# Reading an antibody interface on a cyclophilin TM1367-like protein

What does this site ask of a binder? It mixes two kinds of chemistry. Greasy and aromatic residues (W47, M67, W77, I92, F101) and prolines (P89, P91, P103) want close, nonpolar company. Charged residues (R61, D79, D81, E94) want partners of opposite charge or hydrogen bonds. A binder has to serve both without crowding either.

The target is the cyclophilin TM1367-like domain-containing protein from an unclassified euryarchaeon. The binder is an antibody Fv, with a heavy chain (H:) and a light chain (L:). Residues without a prefix belong to the target, and numbering runs sequentially along each chain.

Target sequence: MRSEEMAHVRISFRDGPQVTVEIRDEKTASVRALVDKLPFKSKAQTWGDEVYFSVPFHAPREQDSRMEMEVGEVAFWPDGDAIALFFGPTPISEGLAPMAFSPCNILGRVVGNPAVLKQVKPGTPLEVTRA

Starting template, VH then VL: VH: EVQLQQSGAELVKPGASVKLSCTASGFSISRSLLHWVKQRPEQGLEWIGRIYVPISETKYDPKFQGKATITADTSSNTAYLQLSSLTSEDTAVYYCARMGASNYWGQGTTLTVSS VL: DIVLTQSQKFMSTSVGDRVSVTCKASQNDKSVIAWYQQKPGQSPKALIYSTDWRLSGVPDRFTGSGSGTDFTLTISNVQSEDLAEYFCQQLSPDFSTFGGGTKLEIK

In silico complex, binder last:
Amino acid sequence: MRSEEMAHVRISFRDGPQVTVEIRDEKTASVRALVDKLPFKSKAQTWGDEVYFSVPFHAPREQDSRMEMEVGEVAFWPDGDAIALFFGPTPISEGLAPMAFSPCNILGRVVGNPAVLKQVKPGTPLEVTRA
Amino acid sequence: EVQLQQSGAELVKPGASVKLSCTASGFSISRSLLHWVKQRPEQGLEWIGRIYVPISETKYDPKFQGKATITADTSSNTAYLQLSSLTSEDTAVYYCARMGASNYWGQGTTLTVSS
Amino acid sequence: DIVLTQSQKFMSTSVGDRVSVTCKASQNDKSVIAWYQQKPGQSPKALIYSTDWRLSGVPDRFTGSGSGTDFTLTISNVQSEDLAEYFCQQLSPDFSTFGGGTKLEIK
């Protein structure tokens, strides 16, 4: 497999959007753990303008972890063993920018318009695959 | 400046109900999670519950189910804690708060339940 | 339900000392641990969020640490204004609980 083919992940929500995520270039512990576990299934939860879902791996908090996010960022949440996709303010945001519940490890960004994620309802089944 | 302004002290009789208020300034509660906490003298802090205002979703510690009701009114930027069937065990200071990386507490409301 | 135990209810120390307040969770539920300071007559003030994340305006002599079920708030170079009660907190979006508190006296 060429690294370009492993640089993208697809998240497919049942009866909902399919979202492509461009994974960051750095081979962090979170990126490696994600890639090693593909493909897998999960169920969506929401928290304001955030969709998150449990994952079958853990990684420790990384040096560049943060709580302040940008719209379109995708991150691994060590405290909850979940991937989060941010598309707007969350319940603890101070303004319009997303705020994670606790420090998250950056995985990448949604390709295209992340606002499609507002269609996702809690409990929606999903699958994460290589793109 | 962000502030949570709570209503004044209350003295009530056993068996009555009371409704405590928490008015936000410097931000709108319409997108917020707001929490309520009880503190009895020498007994520390007890989490009562929280409301996620955009959808009026409440969660409570099981100890306070049936005792406490949390509501909010976005037009007045105010959250409320109603306590029913008051007993001496409800005598405490009650706080409203935002929790997390942006952490702000009200000044507290003293409730005294006395015959 | 998660129970947070602060085994020391009272601690006494002197200005300039280093003191550690401990907090033990009854289980590891992948939630956030925070630390609060409450001075006499005041509302609680958050110091540390998510185990070791010092909040804005908090002096760097306050340090959080821990993992799993064992958490610690360390105060280095204790100052007289650190006279307070210290609480640990478990916080998730849907639930929270507090430890019983540790009262710190400064000699």

Every structure here is modelled, and every change in binding reflects how a structure prediction model rates that variant's interface; nothing is measured. Each mutant is compared with the template, meaning the best design so far.

## The CDR3 loops, CDR-L1 and their neighbours

Q: Does the H:S102T + L:P93H variant weaken or strengthen the association of the binder with the target?

A: It is predicted to strengthen it, so both mutations enter the template. In CDR-H3, H:S102 hydrogen-bonds to E94 and sits against it; H:T102 keeps that packing but bonds to the backbone of I92 instead. In CDR-L3, L:P93 lies against W47 and F101, and L:H93 reaches W77 as well. An aromatic histidine plausibly suits this aromatic cluster, though the pair is tested only together. L:K30 loses its salt bridge with D81.

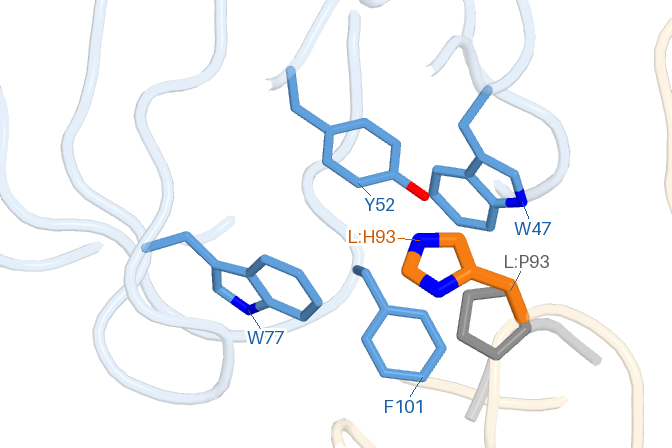
Close-up of L:P93H beside W47, Y52, W77 and F101, with the old side chain gray, the new one orange and the target blue. Only one of the repeated predictions is pictured each time, with dashes for its possible hydrogen bonds; the text follows the consensus of the predictions, so the two can differ.

Q: True or false: L:K30G strengthens binding to the target.

A: False; predicted binding is essentially unchanged, and the template stays as it is. In CDR-L1, L:K30 rests against G80, while L:G30 has only a faint contact with D79. L:V32 also loses its packing against D79. Glycine has no side chain to offer, but the lysine contact it removes is modest, which may be why little changes.

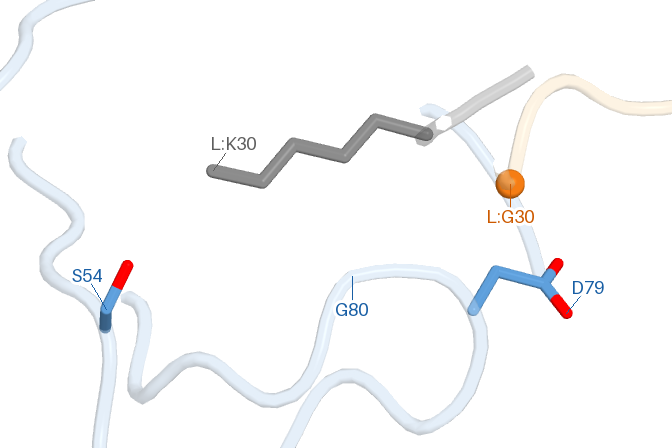
Close-up of L:K30G near S54, D79 and G80.

Q: Is H:F27Y + L:S50L tolerated without loss of affinity?

A: No, a large loss is predicted, and the template stands. H:F27 in CDR-H1 only grazes E94, whereas L:S50 in CDR-L2 hydrogen-bonds to D79. The model finds no reliable placement for the mutant, so its new contacts can't be read. Leucine cannot replace serine's hydrogen bond to an acid, a likely part of the problem, but the two mutations are not separated.

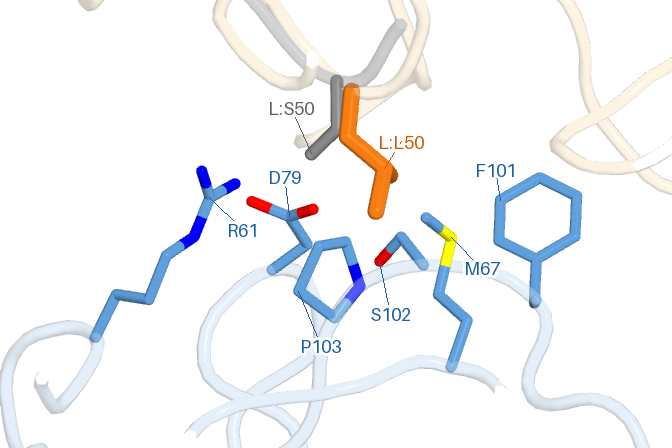
Close-up of L:S50L laid onto the earlier design's pose, near R61, M67, D79, F101, S102 and P103.

Q: quick q: does H:G100S + L:K30G make the binder bind the target better?

A: No, predicted binding stays about the same, and neither mutation is kept. H:G100 in CDR-H3 has no steady target contact; H:S100 settles against I92. H:T102 trades its hydrogen bond to the I92 backbone for one to E94. On the light chain, L:G30 keeps only slight touches to W77, D79 and G80 in place of lysine's packing against G80, and L:V32 again loses D79. A gain on one chain may be offsetting a loss on the other, but the pair alone can't show that.

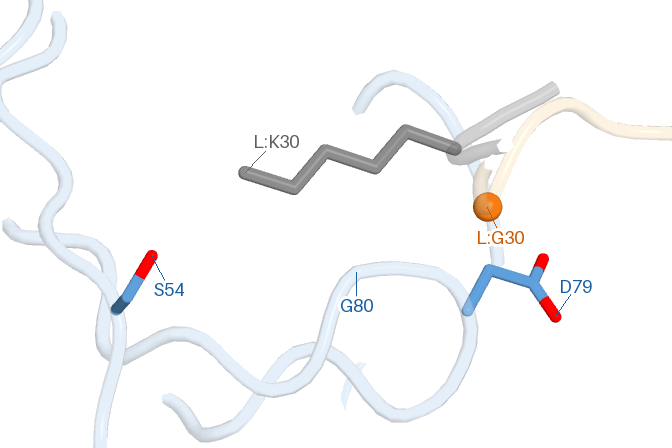
Close-up of L:K30G, from the mutant that also carries H:G100S, near S54, D79 and G80.

Q: Does the L:S92Y variant weaken or strengthen the association of the binder with the target?

A: It is predicted to weaken it severely, so L:S92 remains. Serine and tyrosine at this CDR-L3 position both make only marginal contact with F101, and L:K30 even gains a salt bridge with D81. The listed contacts therefore don't explain the drop. Tyrosine's much greater size, with no new packing to show for it, is a reasonable suspect.

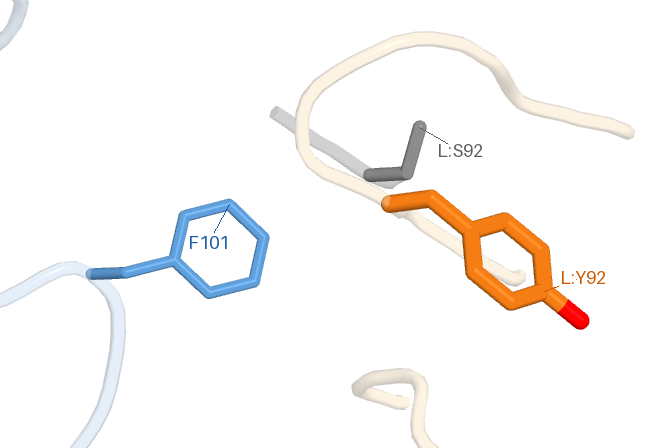
Close-up of L:S92Y near F101.

Q: True or false: H:A101F + L:V32Y strengthens binding to the target.

A: False; binding is predicted to get much weaker, and the template is unchanged. H:A101 in CDR-H3 packs against M67, and L:V32 in CDR-L1 against D79 and F101. With both replaced, the model gives no trustworthy pose. Each new side chain is far bulkier than the old one, so crowding is a likely cause, though which one matters more is unknown.

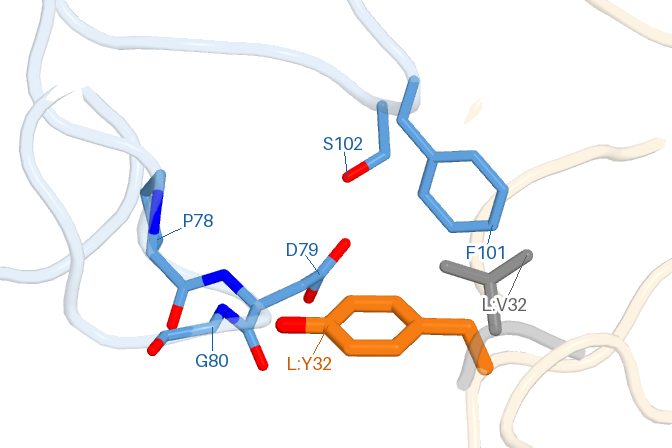
Close-up of L:V32Y laid onto the earlier design's pose, near P78, D79, G80, F101 and S102.

## The CDR-H3 tip and the light-chain framework

Q: Is H:G100S tolerated without loss of affinity?

A: Yes, and predicted affinity even improves, so H:S100 joins the template. Where glycine makes no steady contact, serine packs against I92. H:T102 now hydrogen-bonds to E94 rather than to the I92 backbone. The packing of H:R31 against P89 and of L:V32 against D79 disappears. The likely benefit is simply a small side chain where there was none. Since the same mutation with L:K30G brings no gain, L:K30 seems worth keeping in this setting.

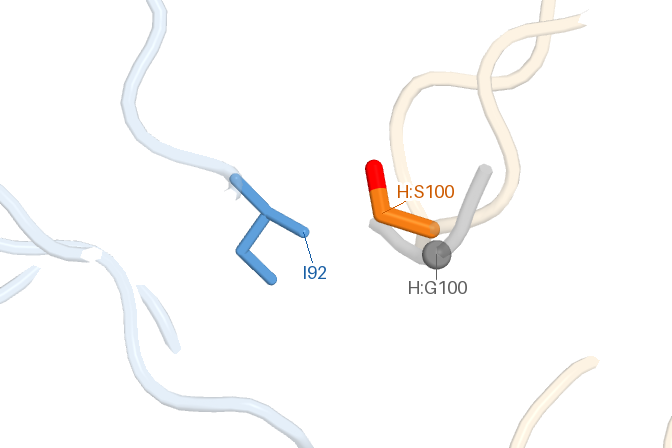
Close-up of H:G100S near I92.

Q: quick q: does L:Y49K make the binder bind the target better?

A: No, it is predicted to bind far worse, and L:Y49 stays. This framework residue packs against M67 and hydrogen-bonds to the backbone of F101. Lysine is modelled keeping both contacts, but L:W53 loses its packing against M67 and L:K30 its hydrogen bond to the G80 backbone. L:V32 regains D79, which evidently doesn't compensate. A likely reason is that lysine puts a charged, flexible chain where an aromatic ring had met greasy M67.

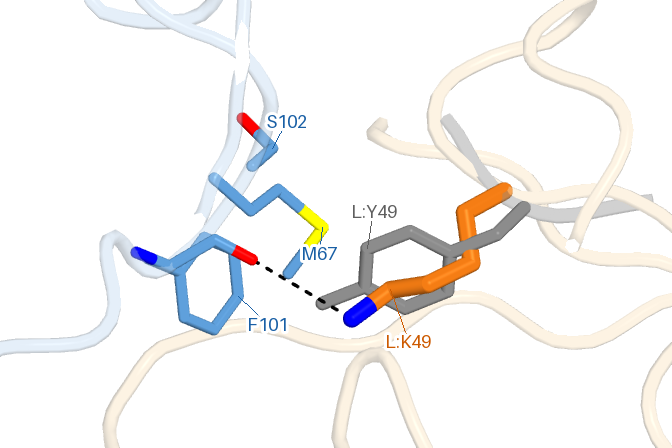
Close-up of L:Y49K near M67, F101 and S102.

## CDR-H2, CDR-L2 and the light chain's inner loops

Q: Does the H:Y52M + L:S92L variant weaken or strengthen the association of the binder with the target?

A: A strong weakening is predicted, and neither mutation is carried forward. In CDR-H2, methionine still packs against P91 as tyrosine does. In CDR-L3, L:L92 touches F101 as lightly as L:S92. H:R31 gains a hydrogen bond to the G95 backbone and L:K30 a salt bridge with D81, but L:K30 loses the G80 backbone and L:H93 loses W77. L:S92Y also fails on its own, so bulk at L:92 may contribute here; the effect of H:Y52M stays unresolved.

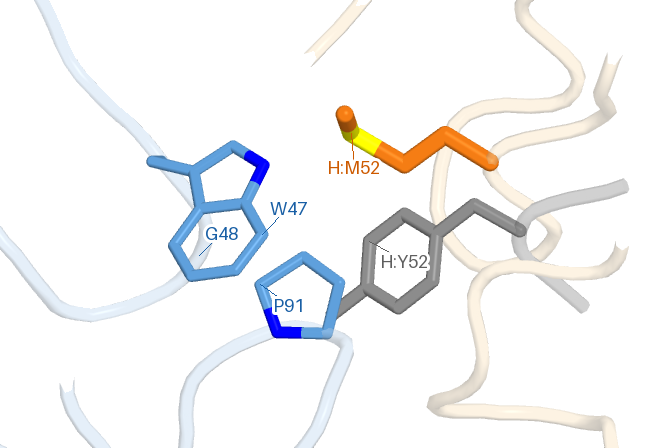
Close-up of H:Y52M, from the mutant that also carries L:S92L, near W47, G48 and P91.

Q: True or false: L:S50N strengthens binding to the target.

A: False; predicted binding gets much weaker, and L:S50 is retained. Serine's backbone hydrogen-bonds to R61, and its side chain to R61 and D79. Asparagine keeps the bond to D79 and packs against S102 and P103, but both links to R61 vanish, as does the hydrogen bond from L:K30 to the G80 backbone. Asparagine is polar too, so its larger size is the likelier culprit.

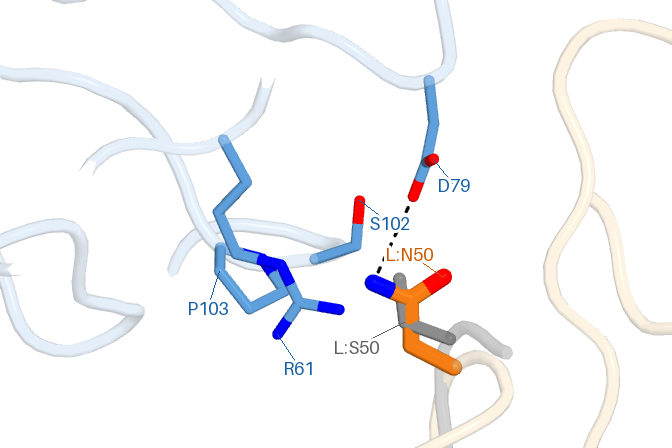
Close-up of L:S50N near R61, D79, S102 and P103.

Q: Is L:S31M + L:L91F tolerated without loss of affinity?

A: No, a large loss of affinity is predicted, and the template holds. L:S31 in CDR-L1 brushes D79 and F101, while L:L91 in CDR-L3 packs against F101. The mutant has no dependable modelled pose. Both replacements are larger, so crowding around F101 is plausible, but the blame can't be divided between them.

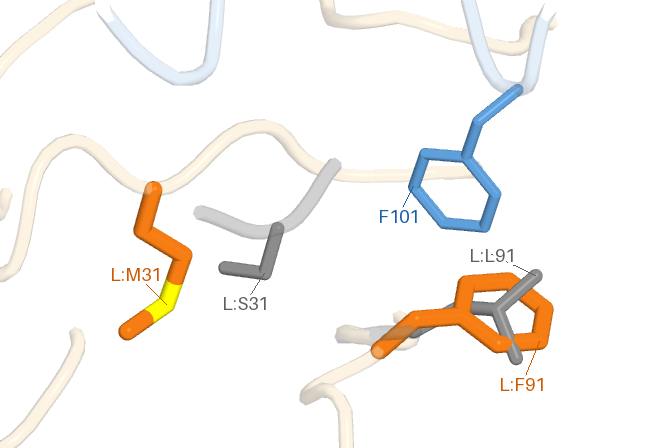
Close-up of L:S31M and L:L91F laid onto the earlier design's pose, near F101.

## CDR-H3 again, with CDR-L1 and CDR-H1

Q: quick q: does H:T102N make the binder bind the target better?

A: Yes, predicted binding goes up, and H:N102 enters the template. Threonine both packs against E94 and hydrogen-bonds to it; asparagine keeps only the packing. On paper that is a lost contact, so the contacts don't explain the gain.

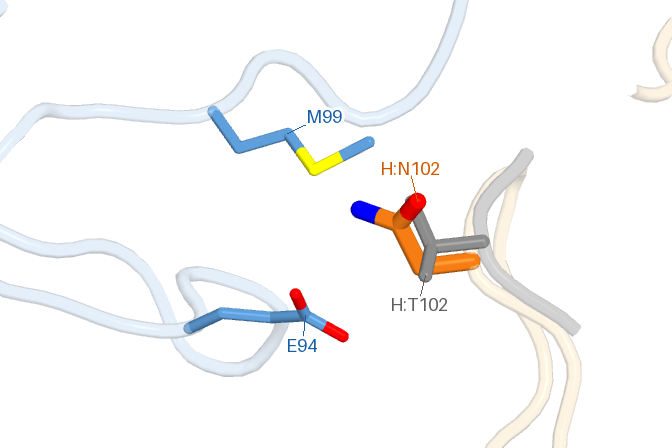
Close-up of H:T102N near E94 and M99.

Q: Does the H:S100E variant weaken or strengthen the association of the binder with the target?

A: It is predicted to weaken it, so H:S100 stays. Glutamate packs against I92, as serine does, and also against F101. H:N102 gains a hydrogen bond to the I92 backbone, L:K30 packs against D81, and L:S31 pairs with D79 backbone to backbone. Against that, H:L33 loses its backbone pairing with P91, and L:K30 loses its hydrogen bond to the G80 backbone. A negative charge pressed against greasy I92 and F101 is a probable cost.

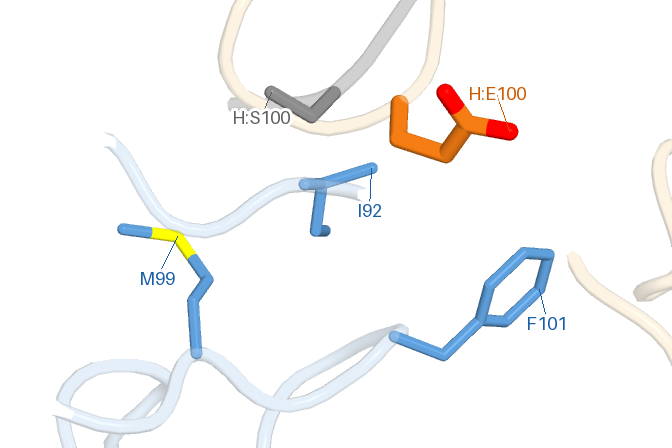
Close-up of H:S100E near I92, M99 and F101.

Q: True or false: L:S31V strengthens binding to the target.

A: False; binding is predicted to get weaker, and L:S31 remains. Serine lightly touches D79 and F101; valine keeps only a light touch on D79, and L:K30 loses its hydrogen bond to the G80 backbone. A nonpolar side chain beside an acid is a poor match, which may explain the loss.

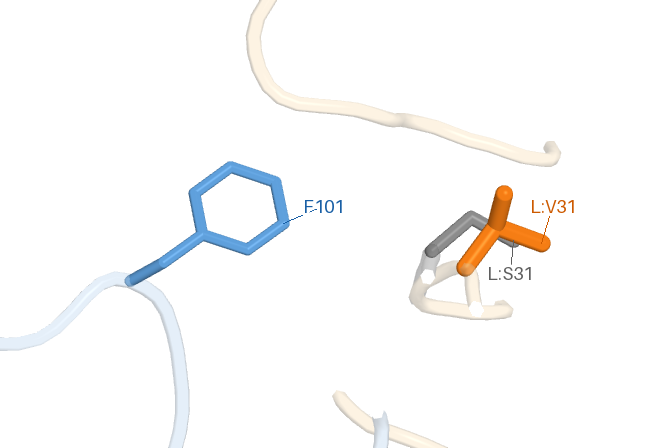
Close-up of L:S31V near F101.

Q: Is H:S32Y tolerated without loss of affinity?

A: No, some affinity is predicted to be lost, and H:S32 is kept. Serine in CDR-H1 scarcely meets P91. Tyrosine packs against I92, S93 and E94 and hydrogen-bonds to the S93 backbone. These are added contacts, so they don't account for the decline.

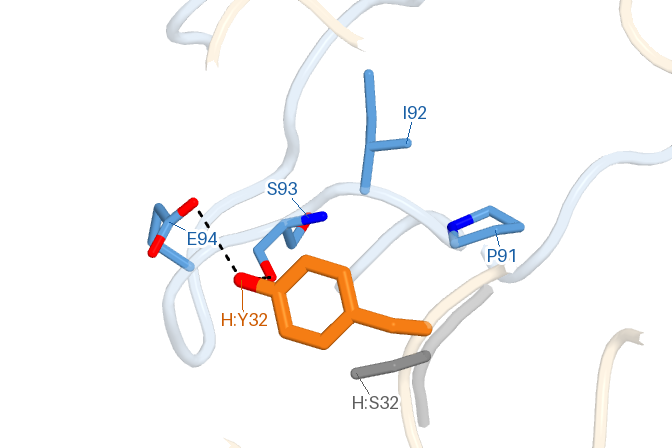
Close-up of H:S32Y near P91, I92, S93 and E94.

## The final design and what this target wants

The best design overall carries H:G100S, H:S102N and L:P93H relative to the start, and its predicted binding is far stronger.

Final design, VH then VL: VH: EVQLQQSGAELVKPGASVKLSCTASGFSISRSLLHWVKQRPEQGLEWIGRIYVPISETKYDPKFQGKATITADTSSNTAYLQLSSLTSEDTAVYYCARMSANNYWGQGTTLTVSS VL: DIVLTQSQKFMSTSVGDRVSVTCKASQNDKSVIAWYQQKPGQSPKALIYSTDWRLSGVPDRFTGSGSGTDFTLTISNVQSEDLAEYFCQQLSHDFSTFGGGTKLEIK

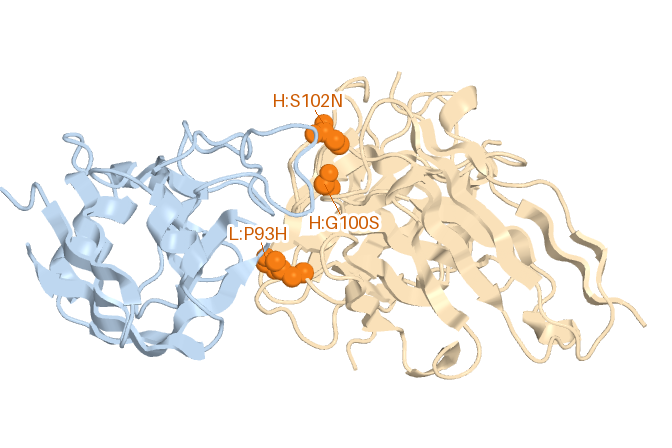
The whole final complex, with the target pale blue, the binder pale orange and the side chains that differ from the start shown as orange spheres.

What do the predictions favor? On the light chain, an aromatic tyrosine at L:49, against M67 and the F101 backbone, and a small serine at L:50, bonded to R61 and D79. Asparagine fails at L:50 alone, and leucine fails there in a pair. L:31 and L:92 favor serine over every larger side chain tried, though methionine and leucine were tested only in pairs. Histidine at L:93 fits the W47, W77 and F101 cluster, but its gain arrived together with H:S102T. Lysine at L:30 can be lost at little cost in one template, yet its loss appears to cancel the benefit of H:G100S.

On the heavy chain, H:100 favors a small, uncharged serine against I92, not glycine or glutamate. H:102, beside E94, favors asparagine over threonine for reasons the contacts leave open. H:32 favors serine over tyrosine.

H:L33 and H:Y52 against P91, H:A101 against M67, L:V32 and L:L91 against F101, L:W53 against M67 and P103, and the L:D52 salt bridge with R61 complete the modelled interface. These were either never changed or changed only in pairs, so keeping them is the cautious choice. Above all, avoid adding bulk to the tight light-chain loops or charge beside I92, and don't assume that more contacts mean stronger predicted binding.